Scientist: The target is ComGG, a competence protein from Bacillus subtilis. What does the site look like?

Colleague: It runs along a helical stretch of mixed hydrophobic and polar side chains and takes in neighbouring strands and loops.

Scientist: Here is the target sequence: QYISRCMFEKETKELYIGENLLQNGVLLSIRHVLEERKGQEGTQQFLYGRVSYYIHDTSIKEQKEINLRVSTDSGTERTAQIVFDQKQKKLLRWTE

The starting design is a minibinder of 64 residues with three helices: NYIRNLPFKILLGSVLGEEDVKEDSFNDVIKKIFDDDDDDDDDEKFKKIMKKNQKLFKKFLKKL

The predicted pose of the binder on its target:
Amino acid sequence: QYISRCMFEKETKELYIGENLLQNGVLLSIRHVLEERKGQEGTQQFLYGRVSYYIHDTSIKEQKEINLRVSTDSGTERTAQIVFDQKQKKLLRWTE
Amino acid sequence: NYIRNLPFKILLGSVLGEEDVKEDSFNDVIKKIFDDDDDDDDDEKFKKIMKKNQKLFKKFLKKL
């Protein structure tokens, strides 16, 4: 019973960490696009893990498709894809 | 979704300086961070928000 509760708490914290990292990664990639930084990719270490992203052009010039990868310090990986419109400064789609 | 909402509320607190549960669209966060006309805050504003977010998130995890 105690061991099951510890495992549940660990799993719950891991889910929150992954979500926090993903949200931070989305903002980081949007900054890359809006500041017109060089390159099509980036990475950043945060408190509980690392995020990376890759930016692809689409058939619509102002719209970028961005693939994100999250890796927690404990080894959990998540991915997501967003479509961001840099003219409207608007997130159009978020797929996991 | 309960799991997604809590980290997002922490992000809102990092941006707004107080908790606000009335509006929780991620596009509102983007607008607050990037859609302002003040030209003297660029990299420093973003860095401060991310630092505050990590601090608040760490606090949140300790209370779980």

Colleague: All the structures and effects we discuss come from computation, not from experimental measurement. Each step makes substitutions in the template, meaning the best binder design so far.

Scientist: What does p.Arg4His/p.Gln54Phe do?

Colleague: Predicted binding is about the same. In helix 1, His4 gives up the salt bridges from arginine to target Glu19 and Glu96. In helix 3, Phe54 cannot keep glutamine's hydrogen bond to the backbone of target Leu47, but it still touches target Phe46 and adds Asn24. New backbone hydrogen bonds from binder Asn1 to target Trp94 and Thr95 may offset the losses.

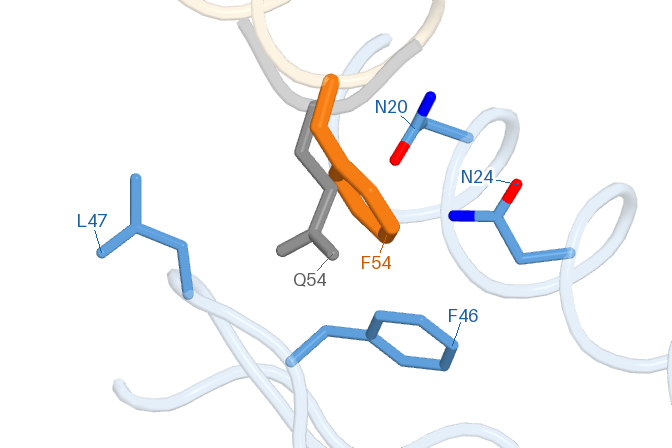
The p.Gln54Phe substitution, with the old side chain gray, the new one orange, and target Asn20, Asn24, Phe46 and Leu47 blue. Dashes in these pictures mark polar contacts in a single prediction; the description keeps to bonds found in a majority of the models.

Scientist: And p.Phe57Asn/p.Phe60Leu, both in helix 3?

Colleague: That scores about level with the template. Binder Phe57 lies against target Tyr16, Ile17, Asn20 and Tyr48. The smaller asparagine keeps the Tyr16 contact and hydrogen-bonds to Tyr16 and Asn20, so polar bonds may make up for lost packing. Binder Leu60 touches target Tyr16, as the phenylalanine does.

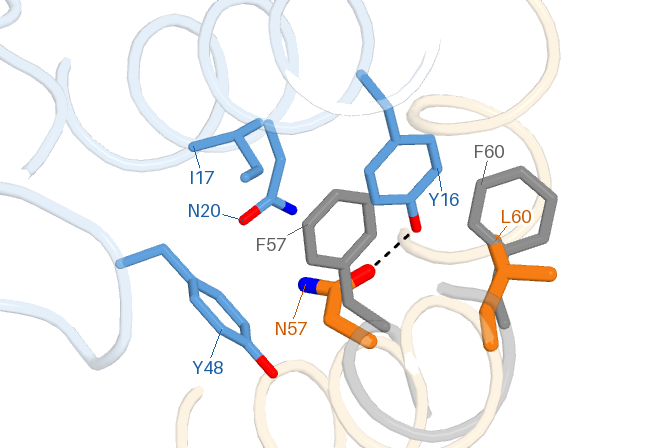
The p.Phe57Asn/p.Phe60Leu substitutions with target Tyr16, Ile17, Asn20 and Tyr48.

Scientist: What about p.Tyr2Glu/p.Glu19Lys/p.Asp35Gly?

Colleague: Binding is expected to stay much as it is. Binder position 2 only grazes the target with either residue, and loop position 19 has no lasting contact. Gly35, also in a loop, loses aspartate's salt bridge to target Lys89, which suggests that this charge pair is dispensable.

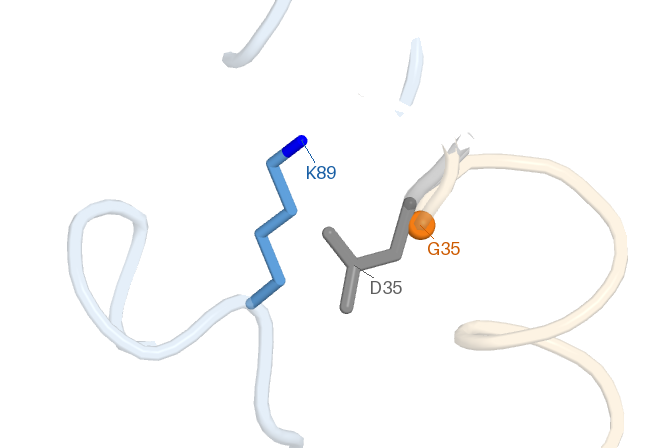
The p.Asp35Gly substitution beside target Lys89.

Scientist: How does p.Phe34Leu/p.Met50Ala fare?

Colleague: It is predicted to bind about as tightly as the template. In helix 2, binder Phe34 rests on target Ile30, Arg31 and Leu34, whereas the leucine meets target Leu34 and Lys89. In helix 3, Ala50 loses methionine's contact with target Asn24. Binder Phe26 and Ile30 both pick up target Leu91, perhaps compensating for the smaller side chains.

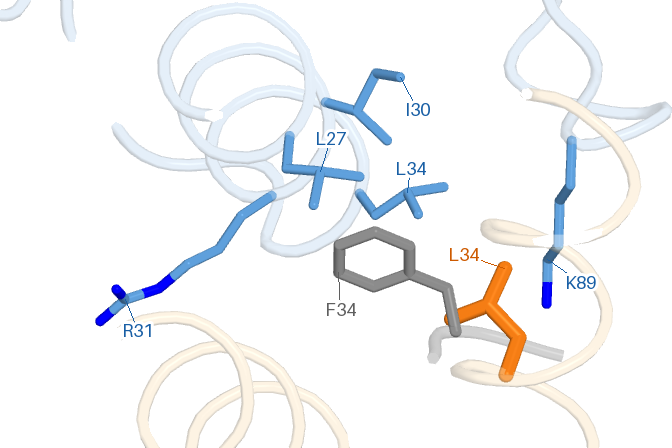
The p.Phe34Leu substitution among target Leu27, Ile30, Arg31, Leu34 and Lys89.

Scientist: The next step is p.Phe57Trp/p.Leu61Met.

Colleague: No real change in binding is predicted. Trp57 stays on target Tyr16 and Asn20 and gains a hydrogen bond to Asn20, but leaves Ile17 and Tyr48. Further along helix 3, Met61 covers target Lys13, Ile17 and Tyr48 just as leucine does, as suits a hydrophobic residue of similar size.

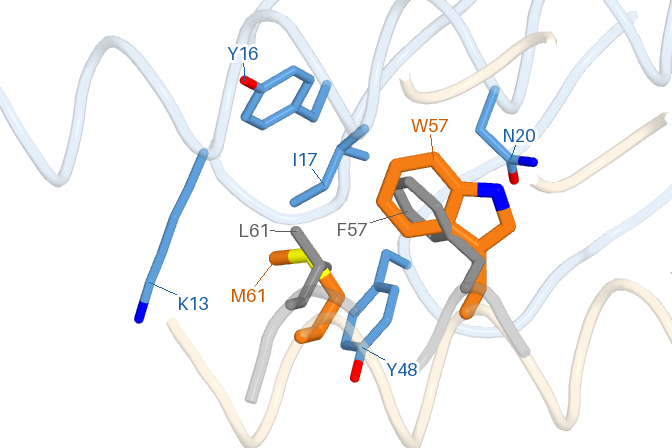
The p.Phe57Trp/p.Leu61Met substitutions with target Lys13, Tyr16, Ile17, Asn20 and Tyr48.

Scientist: What happens with p.Phe26Asn/p.Phe57Ser?

Colleague: It is predicted to bind far more weakly. Phe26, in helix 2, sits against target Gln23, Val26, Leu27 and Trp94, a largely hydrophobic patch that asparagine hardly reaches. Ser57 loses target Ile17 and Tyr48 while hydrogen-bonding to Tyr16 and Asn20. Those are the same contacts as the tolerated Asn57, so suspicion falls on losing Phe26, although this step cannot separate the two.

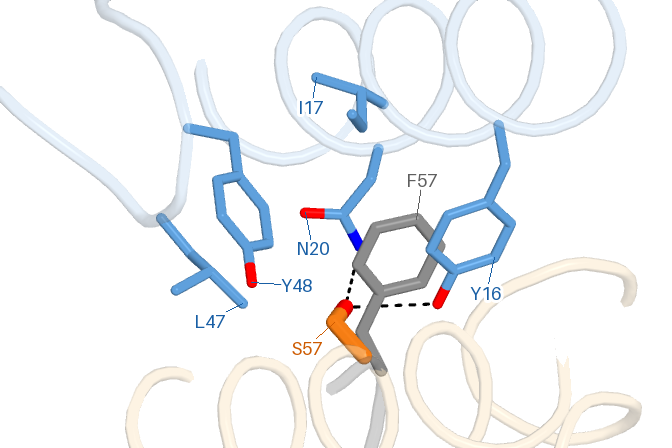
The p.Phe57Ser substitution with target Tyr16, Ile17, Asn20, Leu47 and Tyr48.

Scientist: And p.Ile33Phe/p.Asp35Glu?

Colleague: It probably scores below the template. In helix 2, Phe33 touches target Leu27 as isoleucine does, so the extra bulk finds no new partner. Binder Glu35 loses the salt bridge to target Lys89, but binder Asp37 takes it over. Elsewhere, binder Asp42 comes near the like charge of target Glu35, and binder Asn53 loses its hydrogen bond to target Asn24. Either shift might contribute.

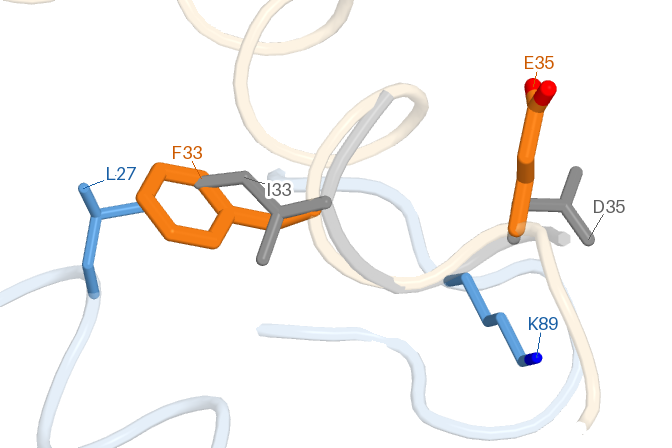
The p.Ile33Phe/p.Asp35Glu substitutions with target Leu27 and Lys89.

Scientist: What comes of p.Ile3Leu/p.Phe46Gln/p.Phe57Gln?

Colleague: This is expected to be a far weaker binder. In the template, binder Ile3 touches target Leu15 and Tyr16, binder Phe46 lies on target Leu27, Leu28 and Arg31, and binder Phe57 covers the patch around target Ile17. The variant cannot be placed reliably, so its contacts are unknown. Trading two helix 3 rings for polar amides plausibly removes too much hydrophobic packing, but no single substitution can be blamed.

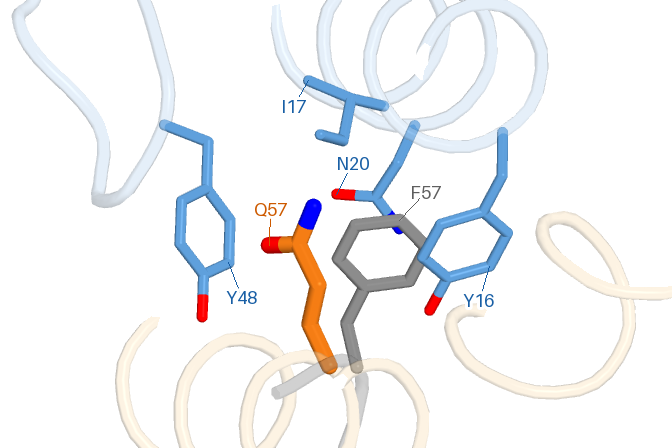
The p.Phe57Gln substitution with target Tyr16, Ile17, Asn20 and Tyr48.

Scientist: Still on the starting design, what does p.Ser14Ala/p.Asn53Tyr give?

Colleague: The pair is predicted to strengthen binding slightly, and it becomes the template. In helix 3, Asn53 hydrogen-bonds to target Asn20 and Asn24, while the longer tyrosine reaches Asn20 and Gln23. Binder Met50 also gains target Leu27. Position 14 makes no stable contact either way, though alanine generally favors a helix more than serine does, so either substitution could help.

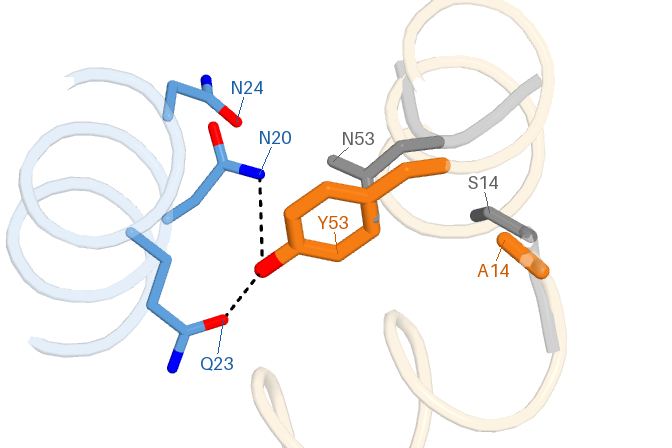
The p.Ser14Ala/p.Asn53Tyr substitutions with target Asn20, Gln23 and Asn24.

Scientist: Then p.Pro7Met/p.Phe8Leu/p.Tyr53Ala?

Colleague: It is predicted to bind more tightly, and all three substitutions carry forward. Met7 touches target Tyr16 and Glu19, as proline does. Phe8 only brushes target Gln23, whereas the backbones of Leu8 and binder Arg4 now hydrogen-bond to it. Ala53 loses tyrosine's hydrogen bonds. Proline lacks the backbone NH that a helix uses, so replacing it may let helix 1 settle well enough to outweigh that loss, but its effect is not isolated.

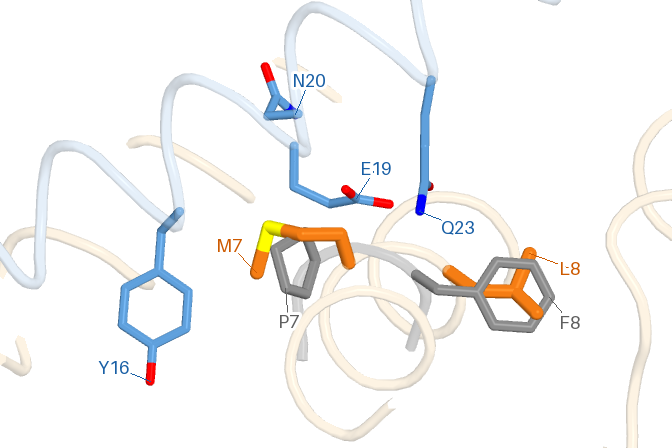
The p.Pro7Met/p.Phe8Leu substitutions with target Tyr16, Glu19, Asn20 and Gln23.

Scientist: How does p.Phe26His/p.Gln54Val compare with that template?

Colleague: It scores about the same. His26 loses target Val26, Leu27 and Leu91 but stays against Gln23 and Trp94, adding a hydrogen bond to Gln23. Unlike asparagine, histidine keeps an aromatic ring here, which may be why it is tolerated. Val54 preserves glutamine's contact with target Phe46.

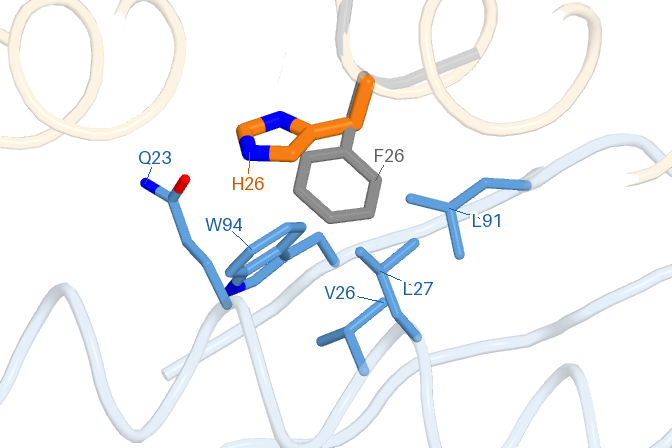
The p.Phe26His substitution among target Gln23, Val26, Leu27, Leu91 and Trp94.

Scientist: What about p.Ile30Val/p.Lys58Ile?

Colleague: Predicted binding is essentially unchanged. In helix 2, the shorter Val30 still meets target Ile30 but no longer reaches target Phe84. In helix 3, Ile58 leans on target Leu47 as lysine does, suggesting that this contact needs a carbon chain more than a charge.

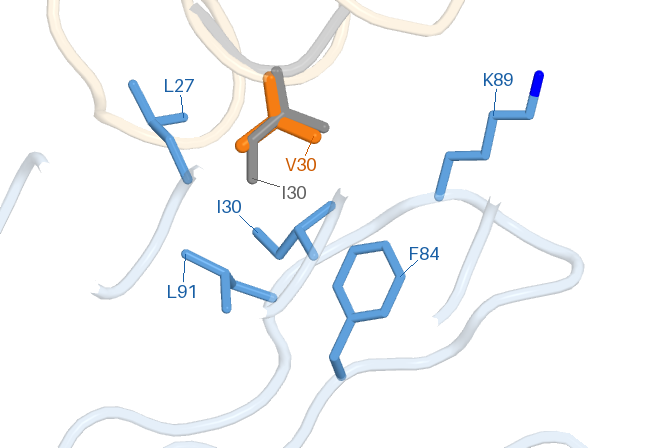
The p.Ile30Val substitution with target Leu27, Ile30, Phe84, Lys89 and Leu91.

Scientist: And p.Asp43Arg/p.Phe57Tyr?

Colleague: That is predicted to weaken binding slightly. In helix 3, Asp43 forms a salt bridge with target Arg31 while lying near target Glu35. Arginine pairs with that glutamate instead but faces the positive charges of target Arg31 and Arg37. Tyr57 keeps target Asn20 and loses Tyr16, Ile17 and Tyr48. Repulsion, reduced packing or both could account for the dip.

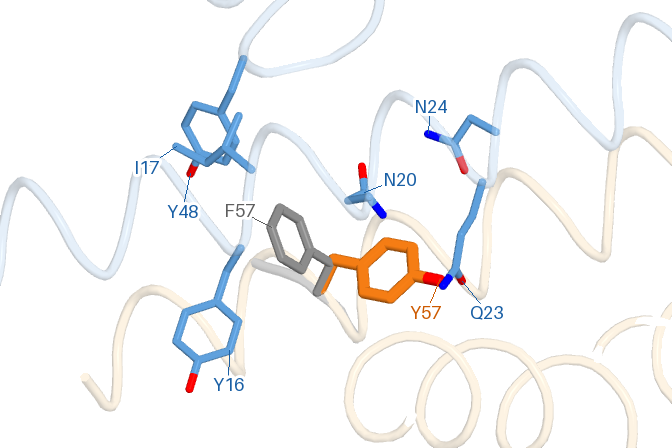
The p.Phe57Tyr substitution with target Tyr16, Ile17, Asn20, Gln23, Asn24 and Tyr48.

Scientist: What is the effect of p.Arg4Ala/p.Glu44Lys?

Colleague: It is expected to be a comparable binder. Ala4 loses the salt bridges to target Glu19 and Glu96 and the contact with Trp94, but keeps the backbone hydrogen bond to target Gln23. It also removes a positive charge near target Arg78, which may balance the losses. Binder position 44, in helix 3, has no persistent contact with either charge.

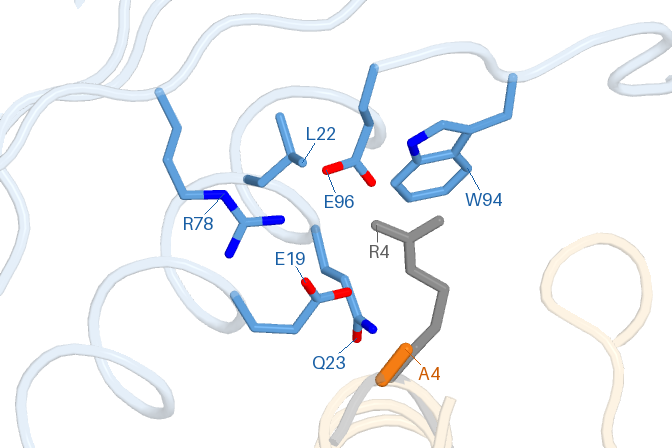
The p.Arg4Ala substitution with target Glu19, Leu22, Gln23, Arg78, Trp94 and Glu96.

Scientist: What does p.Val15Ala/p.Ala53Tyr do?

Colleague: The result is expected to be a stronger binder and becomes the template. Where Ala53 has no stable contact, tyrosine lies against target Gln23 and hydrogen-bonds to it, while the backbone bonds from binder Arg4 and Leu8 to that residue disappear. Binder Met7 gains target Asn20, and binder Met50 regains target Leu27. Tyrosine is the more visible explanation, but position 15 could act through helix 1, even though neither residue there holds a target contact.

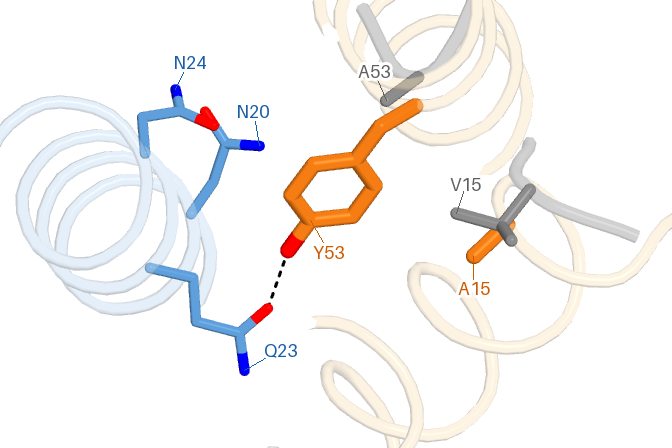
The p.Val15Ala/p.Ala53Tyr substitutions with target Asn20, Gln23 and Asn24.

Scientist: How about p.Met7Ser/p.Phe34Trp?

Colleague: It scores on a par with the template. Ser7 only skims the surface where methionine lies on target Tyr16, Glu19 and Asn20, so that packing seems not to be essential. Trp34 reproduces phenylalanine's contacts with target Ile30, Arg31 and Leu34, along with its backbone hydrogen bond to target Lys89.

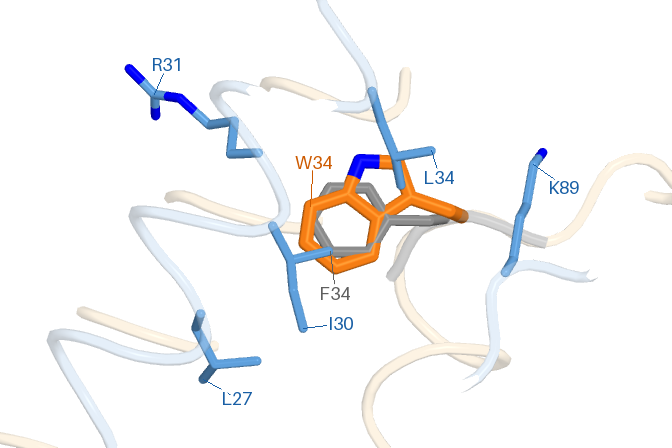
The p.Phe34Trp substitution among target Leu27, Ile30, Arg31, Leu34 and Lys89.

Scientist: And p.Asn27Asp/p.Asp35Gly/p.Tyr53Gly?

Colleague: It is predicted to bind more weakly. In helix 2, Asp27 keeps the hydrogen bond to the backbone of target Leu91 but stops packing against that residue. Gly35 trades the salt bridge with target Lys89 for a backbone hydrogen bond, and Gly53 loses target Gln23. Since Gly35 is tolerated in an earlier step, replacing tyrosine with a helix-destabilizing glycine is a plausible cause, though Asp27 may share the blame.

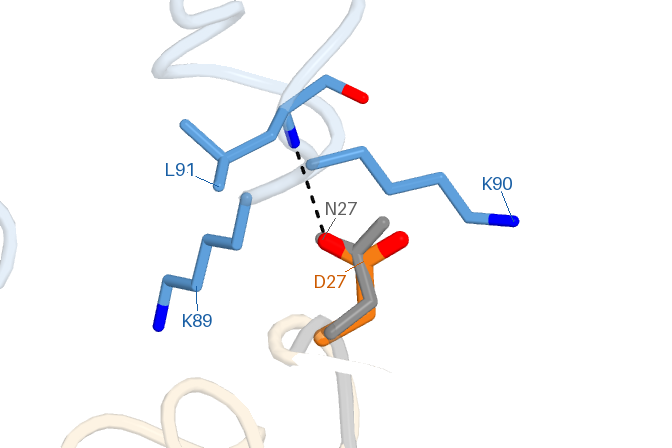
The p.Asn27Asp substitution beside target Lys89, Lys90 and Leu91.

Scientist: Which design comes out best overall?

Colleague: The one carrying p.Pro7Met/p.Phe8Leu/p.Ser14Ala/p.Val15Ala/p.Asn53Tyr. It is predicted to bind far more tightly than the start, and its interface is modelled with confidence. Its sequence is: NYIRNLMLKILLGAALGEEDVKEDSFNDVIKKIFDDDDDDDDDEKFKKIMKKYQKLFKKFLKKL

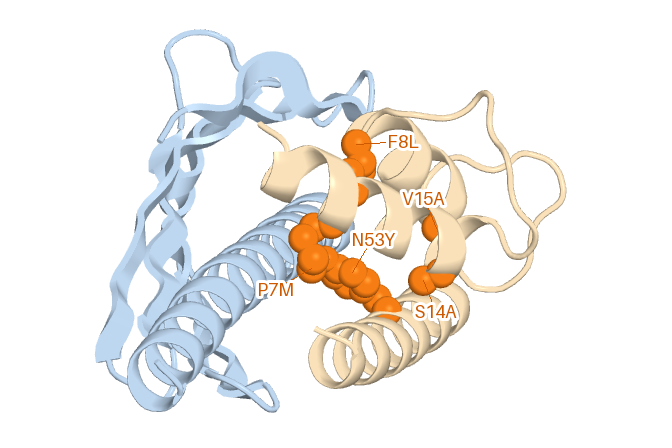
The final complex, with the target pale blue, the binder pale orange, and side chains that differ from the start as orange spheres.

Scientist: So what does this target want from a binder?

Colleague: The predictions favor broad hydrophobic cover from helices 2 and 3. Binder Phe26, Ile30, Phe34 and Phe46 cover the region around target Leu27, Ile30 and Arg31, while binder Phe57 and Leu61 cover target Ile17 and Tyr48. There is some latitude: histidine serves as the ring at 26, valine fits at 30, leucine or tryptophan at 34, and methionine at 61. Position 57 accepts tryptophan or even asparagine, both of which hydrogen-bond to target Asn20.

They also favor tyrosine at binder position 53, bonded to target Gln23, and a helix 1 with Met7 in place of proline, Leu8, and alanines at 14 and 15, although these gains all come in combinations. The salt bridges from binder Arg4 and Asp35 appear to matter little.

Above all, the predictions argue against replacing several interface phenylalanines with smaller polar residues at once, as both large losses pair such a change at 57 with another at 26 or 46. Combinations that put glycine at 53, or arginine at 43 with tyrosine at 57, are less strongly disfavored.